# Nanobody mutations against a GntR family regulator

The target was a bacterial regulatory protein of the GntR family, from Bacillota.

Target sequence: MFFIDTLSEVPIYTQICNGIIKEIAEGNLKNGDELPSVRQLAKDFGINPMTVNKAYGILKSENIIEIDRRIGSIVYVRCTKKILKT

Starting nanobody, numbered sequentially along the chain: QVQLVESGGGSVQAGGSLRLSCAASGSIDSITATGWYRQAPGKQRELVAAIYRGGNIKYADFVKGRFTISRDNAKNTVYLQMNSLKPEDTAVYYCKASTYSDDGDGDNIKYWGQGTQVTVSS

Structure prediction before any mutation:
Amino acid sequence: MFFIDTLSEVPIYTQICNGIIKEIAEGNLKNGDELPSVRQLAKDFGINPMTVNKAYGILKSENIIEIDRRIGSIVYVRCTKKILKT
Amino acid sequence: QVQLVESGGGSVQAGGSLRLSCAASGSIDSITATGWYRQAPGKQRELVAAIYRGGNIKYADFVKGRFTISRDNAKNTVYLQMNSLKPEDTAVYYCKASTYSDDGDGDNIKYWGQGTQVTVSS
């Protein structure tokens, strides 16, 4: 799990994106791993759900995560990009 | 929409103590975090300590137990108790607050105080 710094000048949605990418690069998240829903992650960080939605939208557009809407809205890692570990 | 007023700065001898206060007014219910930053001449502004709405606290490494951040919710004031002050602590100290926005863009709005000078003599 990574920390969100609401005092930082880095936008919160950018911090979420970078944090998830870092967890994947470090092997703490793997393809097929489930991520929290938008609402749950927003609750966990104490932030606006719209911020999480924006971050997840970016990660989906980059083919890093996927949203399976067939059985609710389940978010999970589906990274097709090579992420540098160093 | 949030105003921050700092006080408590001044001059002290090395080894001395000061308590900084950051009083918040306005839309204070939206504040998610408050932090103290400092900027010495010729250096970049750096975090000293932060306190978050959930009660989490963060200190810079150079603090090494000398400073304590605390919050008085009844007074809407965040304090920085500075003990064992060193000449290296001489700087302008700034209060910064982050506020939650309900507007859907999802990022917080940041506010700064005007700064208060702390001078530590040998």
């Amino acid at each position: 799990m990574f920390f969100i710094d609401t005092l930082s000048e880095v936008p919160i949605y950018t911090q979420i994106c970078n944090g998830i990418i870092k967890e994947i690069a470090e092997g703490n998240l793997k393809n097929g791993d489930e991520l929290p829903s938008v609402r749950q992650l927003a609750k966990d960080f104490g932030i606006n759900p719209m911020t999480v939605n924006k971050a997840y939208g970016i990660l989906k557009s980059e083919n890093i995560i996927e949203i399976d809407r067939r059985i609710g809205s389940i978010v999970y890692v589906r990274c097709t990009k090579k992420i540098l570990k160093t | 929409q949030v105003q921050l007023v700092e006080s408590g700065g001044g001059s002290v001898q090395a080894g001395g103590s000061l308590r900084l206060s950051c009083a918040a007014s306005g839309s204070i219910d939206s504040i998610t975090a408050t932090g103290w930053y400092r900027q010495a001449p010729g250096k970049q502004r750096e975090l000293v300590a932060a306190i978050y709405r959930g009660g989490n606290i963060k200190y810079a490494d150079f603090v090494k137990g000398r400073f304590t951040i605390s919050r008085d919710n009844a007074k809407n004031t965040v304090y920085l108790q500075m003990n064992s002050l060193k000449p290296e602590d001489t700087a302008v100290y700034y209060c910064k607050a982050s506020t939650y926005s309900d507007d859907g863009d999802g990022d917080n709005i940041k506010y700064w105080g005007q700064g208060t000078q702390v001078t530590v003599s040998s």

All structures and outcomes were computed, and none was measured in an experiment.

## Trial 1: T32Y, G35M and K110F

Together, T32Y, G35M and K110F were predicted to weaken binding greatly, so the starting design remained the parent sequence. In the nanobody's CDR1, T32 had hydrogen-bonded to target T6 and G35 had grazed target L7, while K110 in CDR3 had bonded to the backbone of target S8. The variant could not be placed reliably, perhaps because it added bulk and removed polar groups along this target loop.

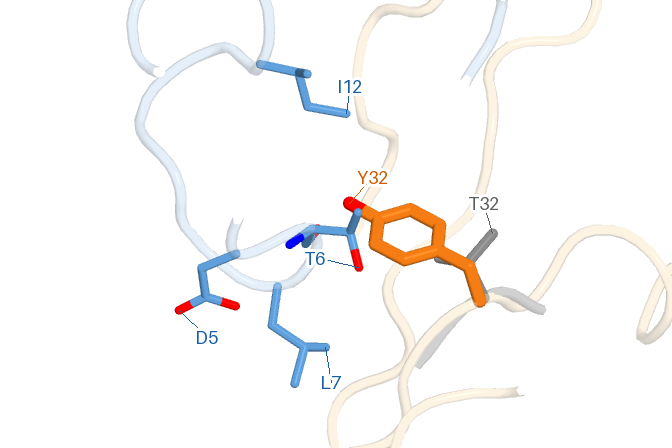
T32Y near target D5, T6, L7 and I12, overlaid on the earlier pose, with the old side chain gray, the new one orange and target residues blue. The close-ups each come from a single predicted structure, whose polar contacts are dashed; the text goes by what most predictions agree on, which may be fewer bonds.

## Trial 2: R53L, G54R and N56R

Predicted affinity increased with the CDR2 mutations R53L, G54R and N56R, and all were carried forward. None of these positions had made a lasting contact. R56 now lay against target F3, where an arginine's flat end could suit the aromatic ring, and R54 brushed target K43 and D44; L53 remained unengaged. The added reach may have outweighed the loss of nanobody D107's hydrogen bond to the target I12 backbone.

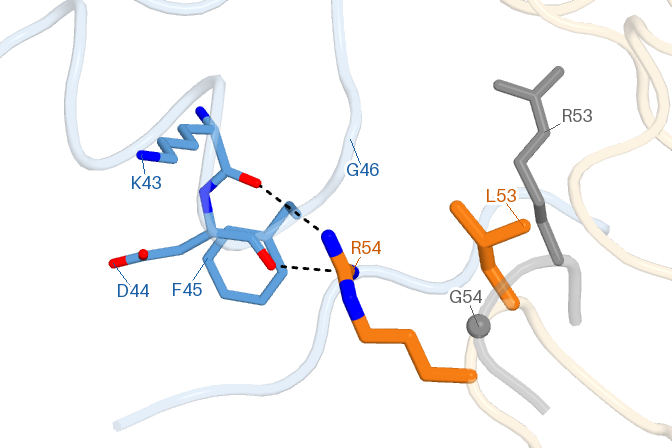
G54R and R53L with target K43, D44, F45 and G46.

## Trial 3: R54K, R56M and K58R

R54K, R56M and K58R left predicted affinity essentially unchanged, and the parent sequence was kept. The nanobody's new K54 formed a salt bridge with target D44, M56 preserved the contact with target F3, and R58 reached that ring too, where the lysine had only skimmed target D5. F3 apparently accepted a long side chain at position 56 with or without charge.

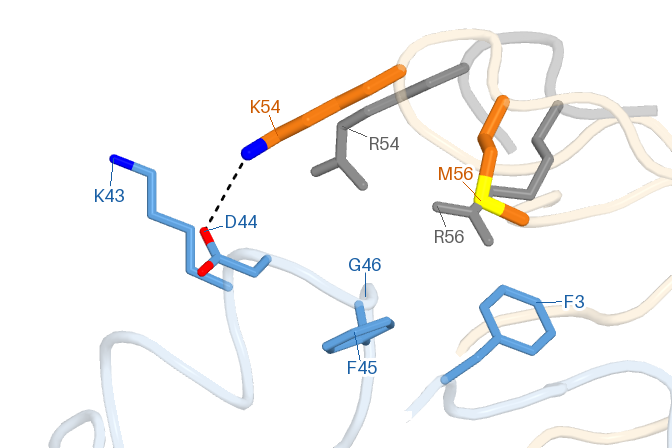
R54K and R56M with target F3, K43, D44, F45 and G46.

## Trial 4: S98V and G106Q

With S98V and G106Q in CDR3, the nanobody was far less likely to bind, by the model, and both were dropped. S98 had nestled against target T6 and L7, hydrogen-bonding to the T6 backbone, and G106 had sat at the edge of target I12, N48 and T51. No dependable complex emerged. Valine cannot supply serine's hydroxyl, and glutamine may have crowded the loop.

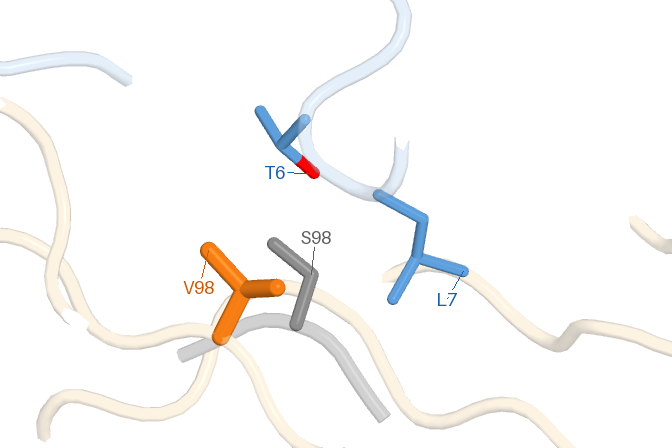
S98V beside target T6 and L7.

## Trial 5: A33L, Y52F and S101G

A33L, Y52F and S101G were expected to reduce affinity sharply and were not kept. A33 in CDR1 had rested on target L7, and S101 in CDR3 had lightly met target N48. Y52 in CDR2 had covered target F3, D5 and L7 while hydrogen-bonding to D5, a bond phenylalanine cannot make. That loss or leucine's bulk could explain why the variant's position was uncertain.

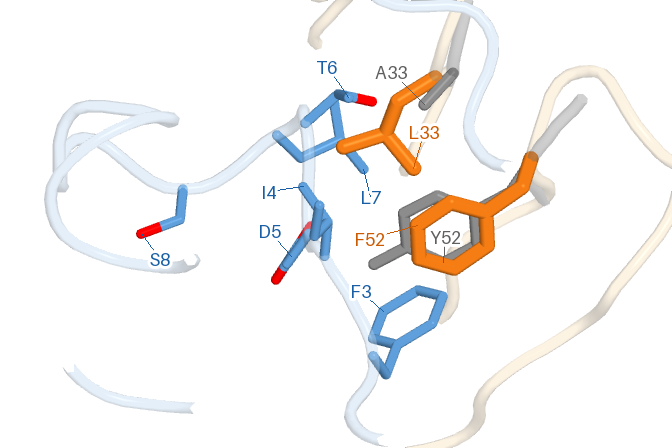
Y52F and A33L, overlaid on the earlier pose, with target F3 through S8.

## Trial 6: K96R and S98L

Predicted affinity fell steeply with K96R and S98L, leaving the parent sequence in place. K96 in CDR3 had leaned on target L7, bonded to its backbone and formed a salt bridge with target E9. The model found no convincing arrangement for the variant. Arginine kept the charge but has a broader tip, and leucine removed the hydroxyl that had held the target T6 backbone, so either could have been responsible.

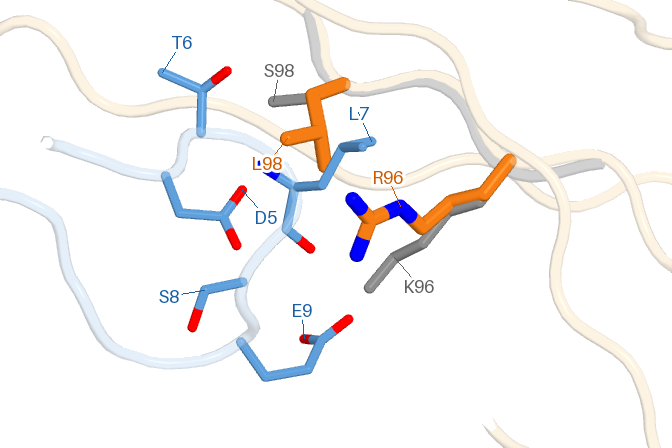
K96R and S98L, overlaid on the earlier pose, with target D5 through E9.

## Trial 7: S98A, S101N and G106P

The combination of S98A, S101N and G106P was predicted to weaken binding and was set aside. A98 still fitted against target T6 and L7 but lost the hydrogen bond, and N101 gave up serine's faint contact with target N48. P106 met target M50 and made a backbone bond to target T51, while nanobody R54 and K110 settled against target D44 and L7, respectively. These gains may not have repaid the missing hydroxyl at position 98.

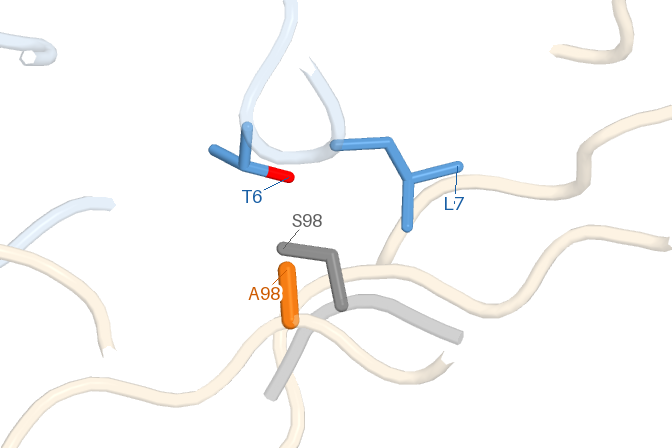
S98A beside target T6 and L7.

## Trial 8: Y52F, K96S and K110T

Y52F, K96S and K110T made the nanobody much less likely to bind, by the model, and were discarded. No trustworthy pose remained. Phenylalanine lacked the hydroxyl that had bonded to target D5, while serine and threonine were uncharged and probably too short to replace the lysines' links to target L7, S8 and E9.

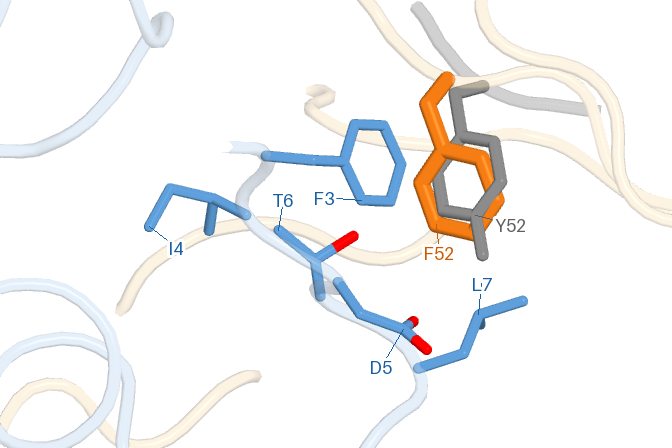
Y52F with target F3 through L7.

## Trial 9: Y100V and S101N

Y100V and S101N were expected to enhance affinity, and this variant became the parent sequence. Y100 had lain across target I47 and N48, whereas the smaller valine sat against target G46. The backbones of nanobody N101 and G104 now bonded to target N48, and nanobody D105 reached target M50 and K54. Since asparagine at 101 had made no such bond in trial 7, the benefit probably reflected how the whole CDR3 loop settled.

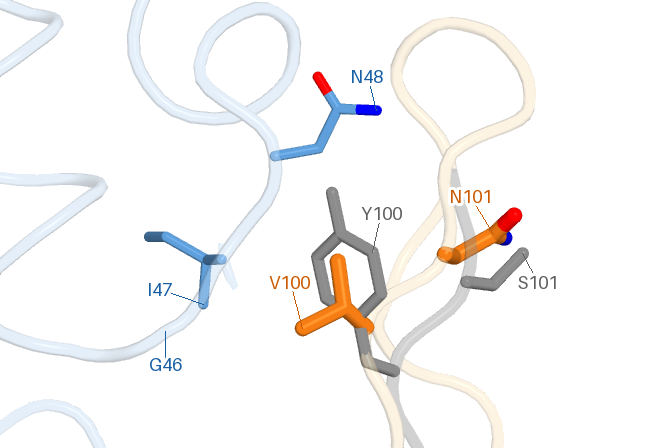
Y100V and S101N with target G46, I47 and N48.

## Trial 10: G35P, V100Y and D105S

A large decrease in predicted affinity followed G35P, V100Y and D105S, so none was retained. Nanobody D105 had rested on target M50, made a backbone bond to target T51 and paired with the charge of target K54. Serine removed that charge, tyrosine displaced the valine beside target G46, and proline may have distorted the strand near target L7. With no reliable structure, these effects could not be separated.

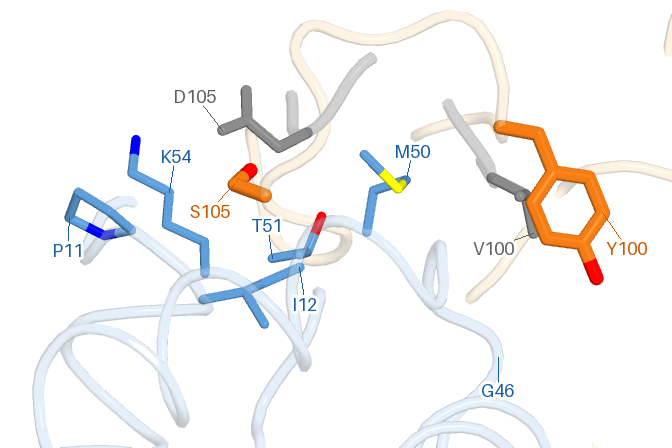
V100Y and D105S, overlaid on the earlier pose, with target P11, I12, G46, M50, T51 and K54.

## Trial 11: Y52W, A97T and G104T

Y52W, A97T and G104T lowered predicted affinity, and the parent sequence stood. W52 still covered target F3, D5 and L7 but hydrogen-bonded to T6 instead of D5. T97, like alanine, only grazed target L7, and T104 lost glycine's backbone bond to target N48. Nanobody R54 gained a bond to the target D44 backbone, but nanobody L53, K58 and D105 lost contacts with target F45, D5 and M50, respectively, suggesting that the larger residues had shifted both loops.

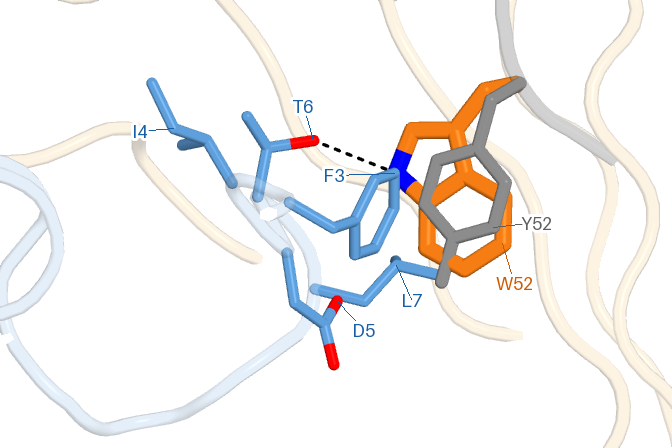
Y52W with target F3 through L7.

## Trial 12: G35R, D103E and D107T

G35R, D103E and D107T were predicted to weaken binding severely and went no further. Nanobody G35 and D103 had been only marginally in contact with target L7 and N48, but D107 had lain against target P11 and I12 and bonded to the I12 backbone. The variant's placement was unresolved. Threonine may have been a poor substitute for that carboxylate, or arginine too large for glycine's space.

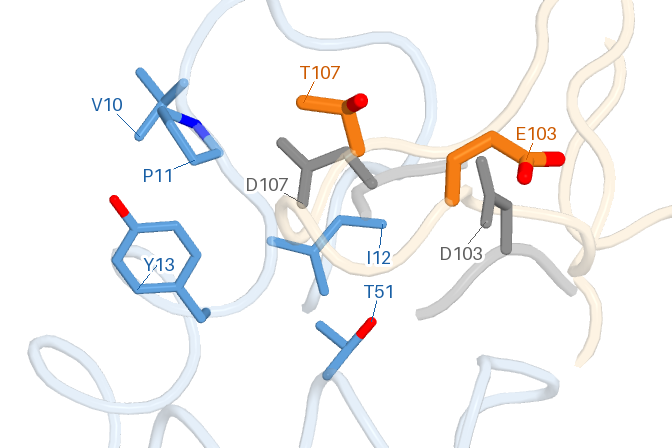
D107T and D103E with target V10, P11, I12, Y13 and T51.

## Trial 13: T32V, S98W and G106E

The model rated binding far less likely with T32V, S98W and G106E, which were rejected. In the parent sequence, T32 touched target G46, S98 bonded to the target T6 backbone, and the backbone of G106 bonded to target T51. No credible complex was obtained. Valine is close to threonine in size, making the much larger tryptophan and glutamate the likelier causes.

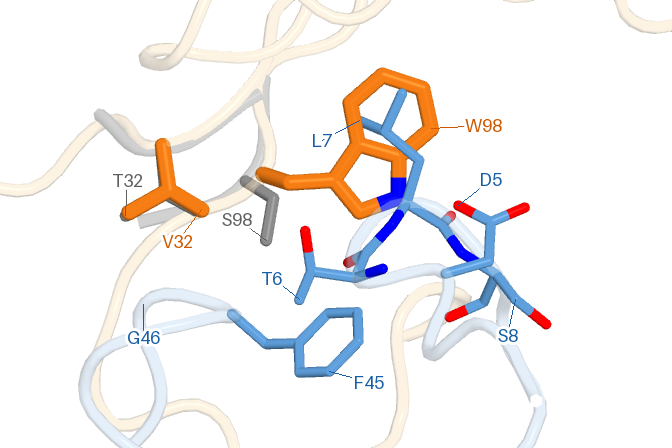
T32V and S98W, overlaid on the earlier pose, with target D5 through S8, F45 and G46.

## Trial 14: S98N and N101H

S98N and N101H were expected to reduce affinity and were not adopted. N98 touched target T6 but lost the hydrogen bond and the L7 contact, and H101 let go of target N48. Nanobody Y37, G106 and K110 found new bonds to the target backbone, but nanobody K96 lost its salt bridge with target E9, and contacts with target F45 and G46 disappeared. Polarity alone apparently could not reproduce serine's fit.

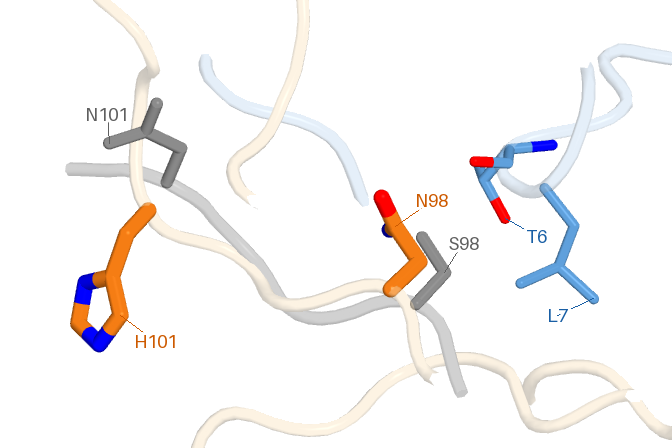
S98N and N101H, with target T6 and L7 drawn.

## Trial 15: G104N and K110E

Predicted affinity dropped substantially with G104N and K110E, so the parent sequence was unchanged. N104 lost the backbone bond to target N48, and E110 merely brushed target L7 and S8, unable to donate lysine's hydrogen bond. Nanobody K96 separated from target E9, and D105 lost its hold on target M50 and T51, despite new contacts by nanobody R54 and D103. A negative charge near the target's acidic E9 may have contributed.

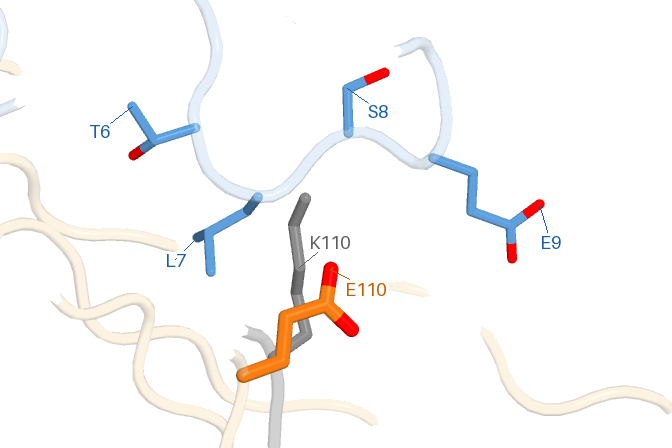
K110E with target T6 through E9.

## Trial 16: G35V, G106A and D107S

G35V, G106A and D107S were expected to reduce affinity greatly and were abandoned. The model could not dock the variant with confidence. Serine may have been too short to take over aspartate's bond to the target I12 backbone, while the side chains added in place of glycine could have crowded the areas near target L7 and T51.

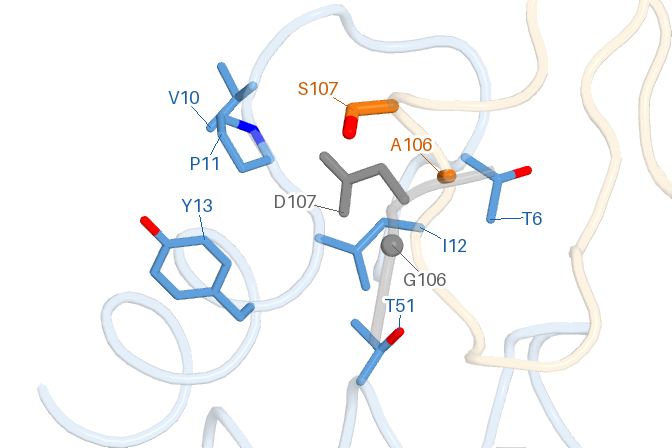
D107S and G106A, overlaid on the earlier pose, with target T6, V10 through Y13, and T51.

## Trial 17: Y52G and D107N

With Y52G and D107N, binding was predicted to be much weaker, and neither was kept. Glycine removed the ring that had covered target F3, D5 and L7, along with its bond to D5. Asparagine preserved the shape of the residue beside target P11 and I12 but not its charge. The pose was too uncertain to show which mattered more.

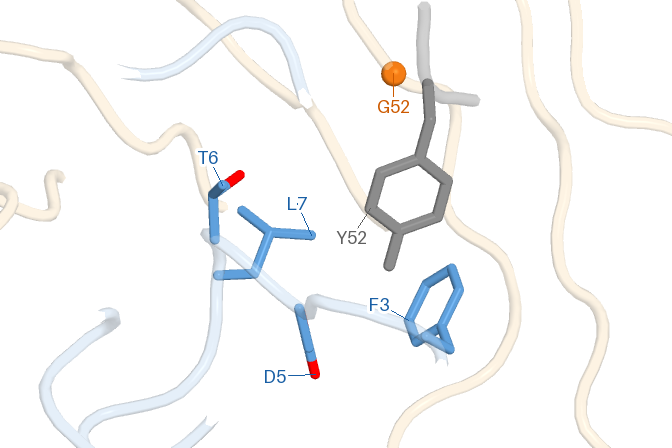
Y52G with target F3, D5, T6 and L7.

## Trial 18: T32V, V100Y and D105G

Predicted affinity rose with T32V, V100Y and D105G, giving a new parent sequence. V32 kept the contact with target G46, and Y100 again spread over target I47 and N48. G105 only skimmed target M50, T51 and K54, giving up the salt bridge. Nanobody D102 replaced G104 as a backbone partner of target N48, and nanobody K58 lost its salt bridge with target D5. Glycine's flexibility may have helped the loop accommodate tyrosine, though the contacts did not clearly explain the gain.

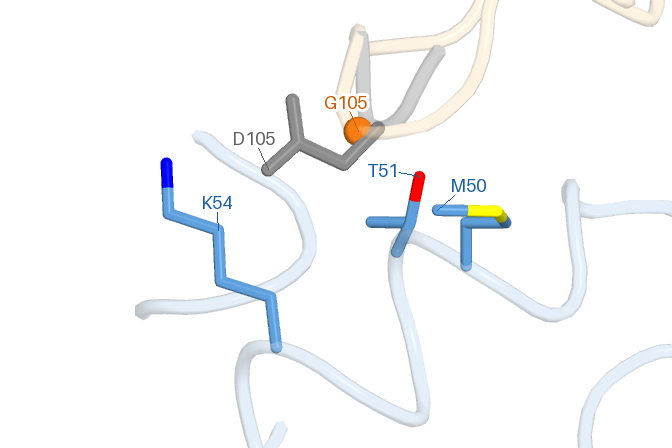
D105G with target M50, T51 and K54.

## Trial 19: S98L and G105S

S98L and G105S made binding much less likely, by the model, and were not carried forward. The nanobody adopted a different pose: L98 lay against target S61, away from T6 and L7, and S105 hydrogen-bonded to target R69. These contacts probably reflected the loss of the original fit more than a useful second site.

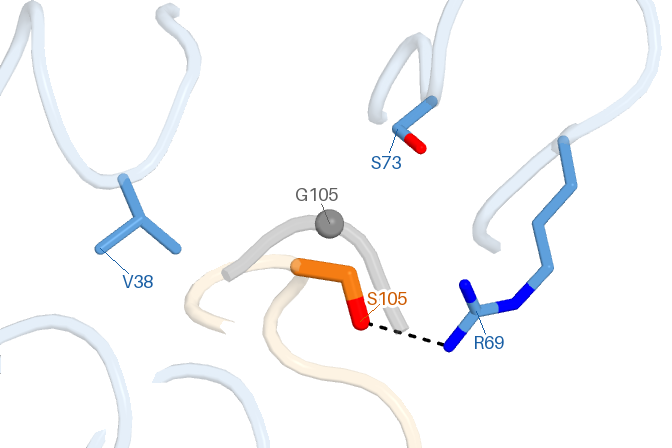
G105S with target V38, R69 and S73, the old binder overlaid on the new pose.

## The final design

The best design came from trial 18 and differed from the start by T32V, R53L, G54R, N56R, S101N and D105G. Its predicted affinity was far higher than the starting nanobody's, although confidence in the modelled interface was only moderate.

Final sequence: QVQLVESGGGSVQAGGSLRLSCAASGSIDSIVATGWYRQAPGKQRELVAAIYLRGRIKYADFVKGRFTISRDNAKNTVYLQMNSLKPEDTAVYYCKASTYNDDGGGDNIKYWGQGTQVTVSS

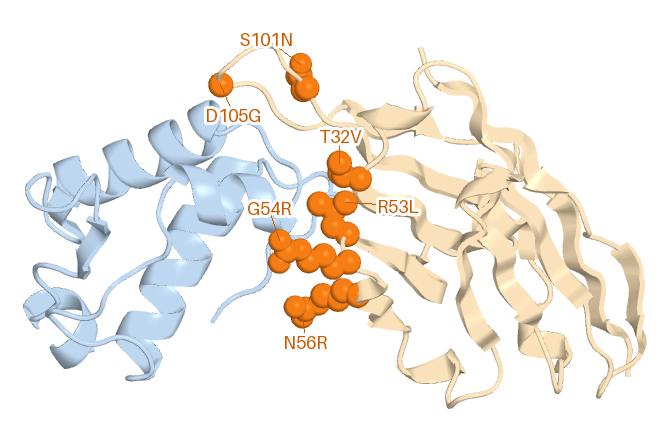
The final complex, with the target pale blue, the binder pale orange and side chains that differ from the start shown as orange spheres.

## What the predictions favored

The predictions favored a close, polar fit to the target loop from F3 to I12. On the nanobody, this meant a tyrosine at 52 to cover target F3 and L7 and bond to D5, a small A33 against L7, and a serine at 98 for the T6 backbone. Lysines at 96 and 110 served target L7, S8 and E9, and an aspartate at 107, beside N108, held target I12. Every variant altering one of these fared worse, although mutations always came in groups and none was individually shown to be responsible.

There was more freedom around the edges. Long side chains at nanobody positions 54 and 56 reached target D44 and F3, while L53 and V32 offered nonpolar surfaces to target F45 and G46. Position 100 accepted valine or tyrosine, depending on its neighbors. Target N48 and T51 were held through the CDR3 backbone, with glycines at 104 to 106 in the best design.

The predictions argued against replacing nanobody S98, especially with a larger hydrophobic residue, against adding side chains at G35, G104 or G106, and against removing the charges at 96, 107 and 110. Extra salt bridges at the periphery were not consistently rewarded, and preserving the hydrogen bonds to the target's loop appeared to matter more.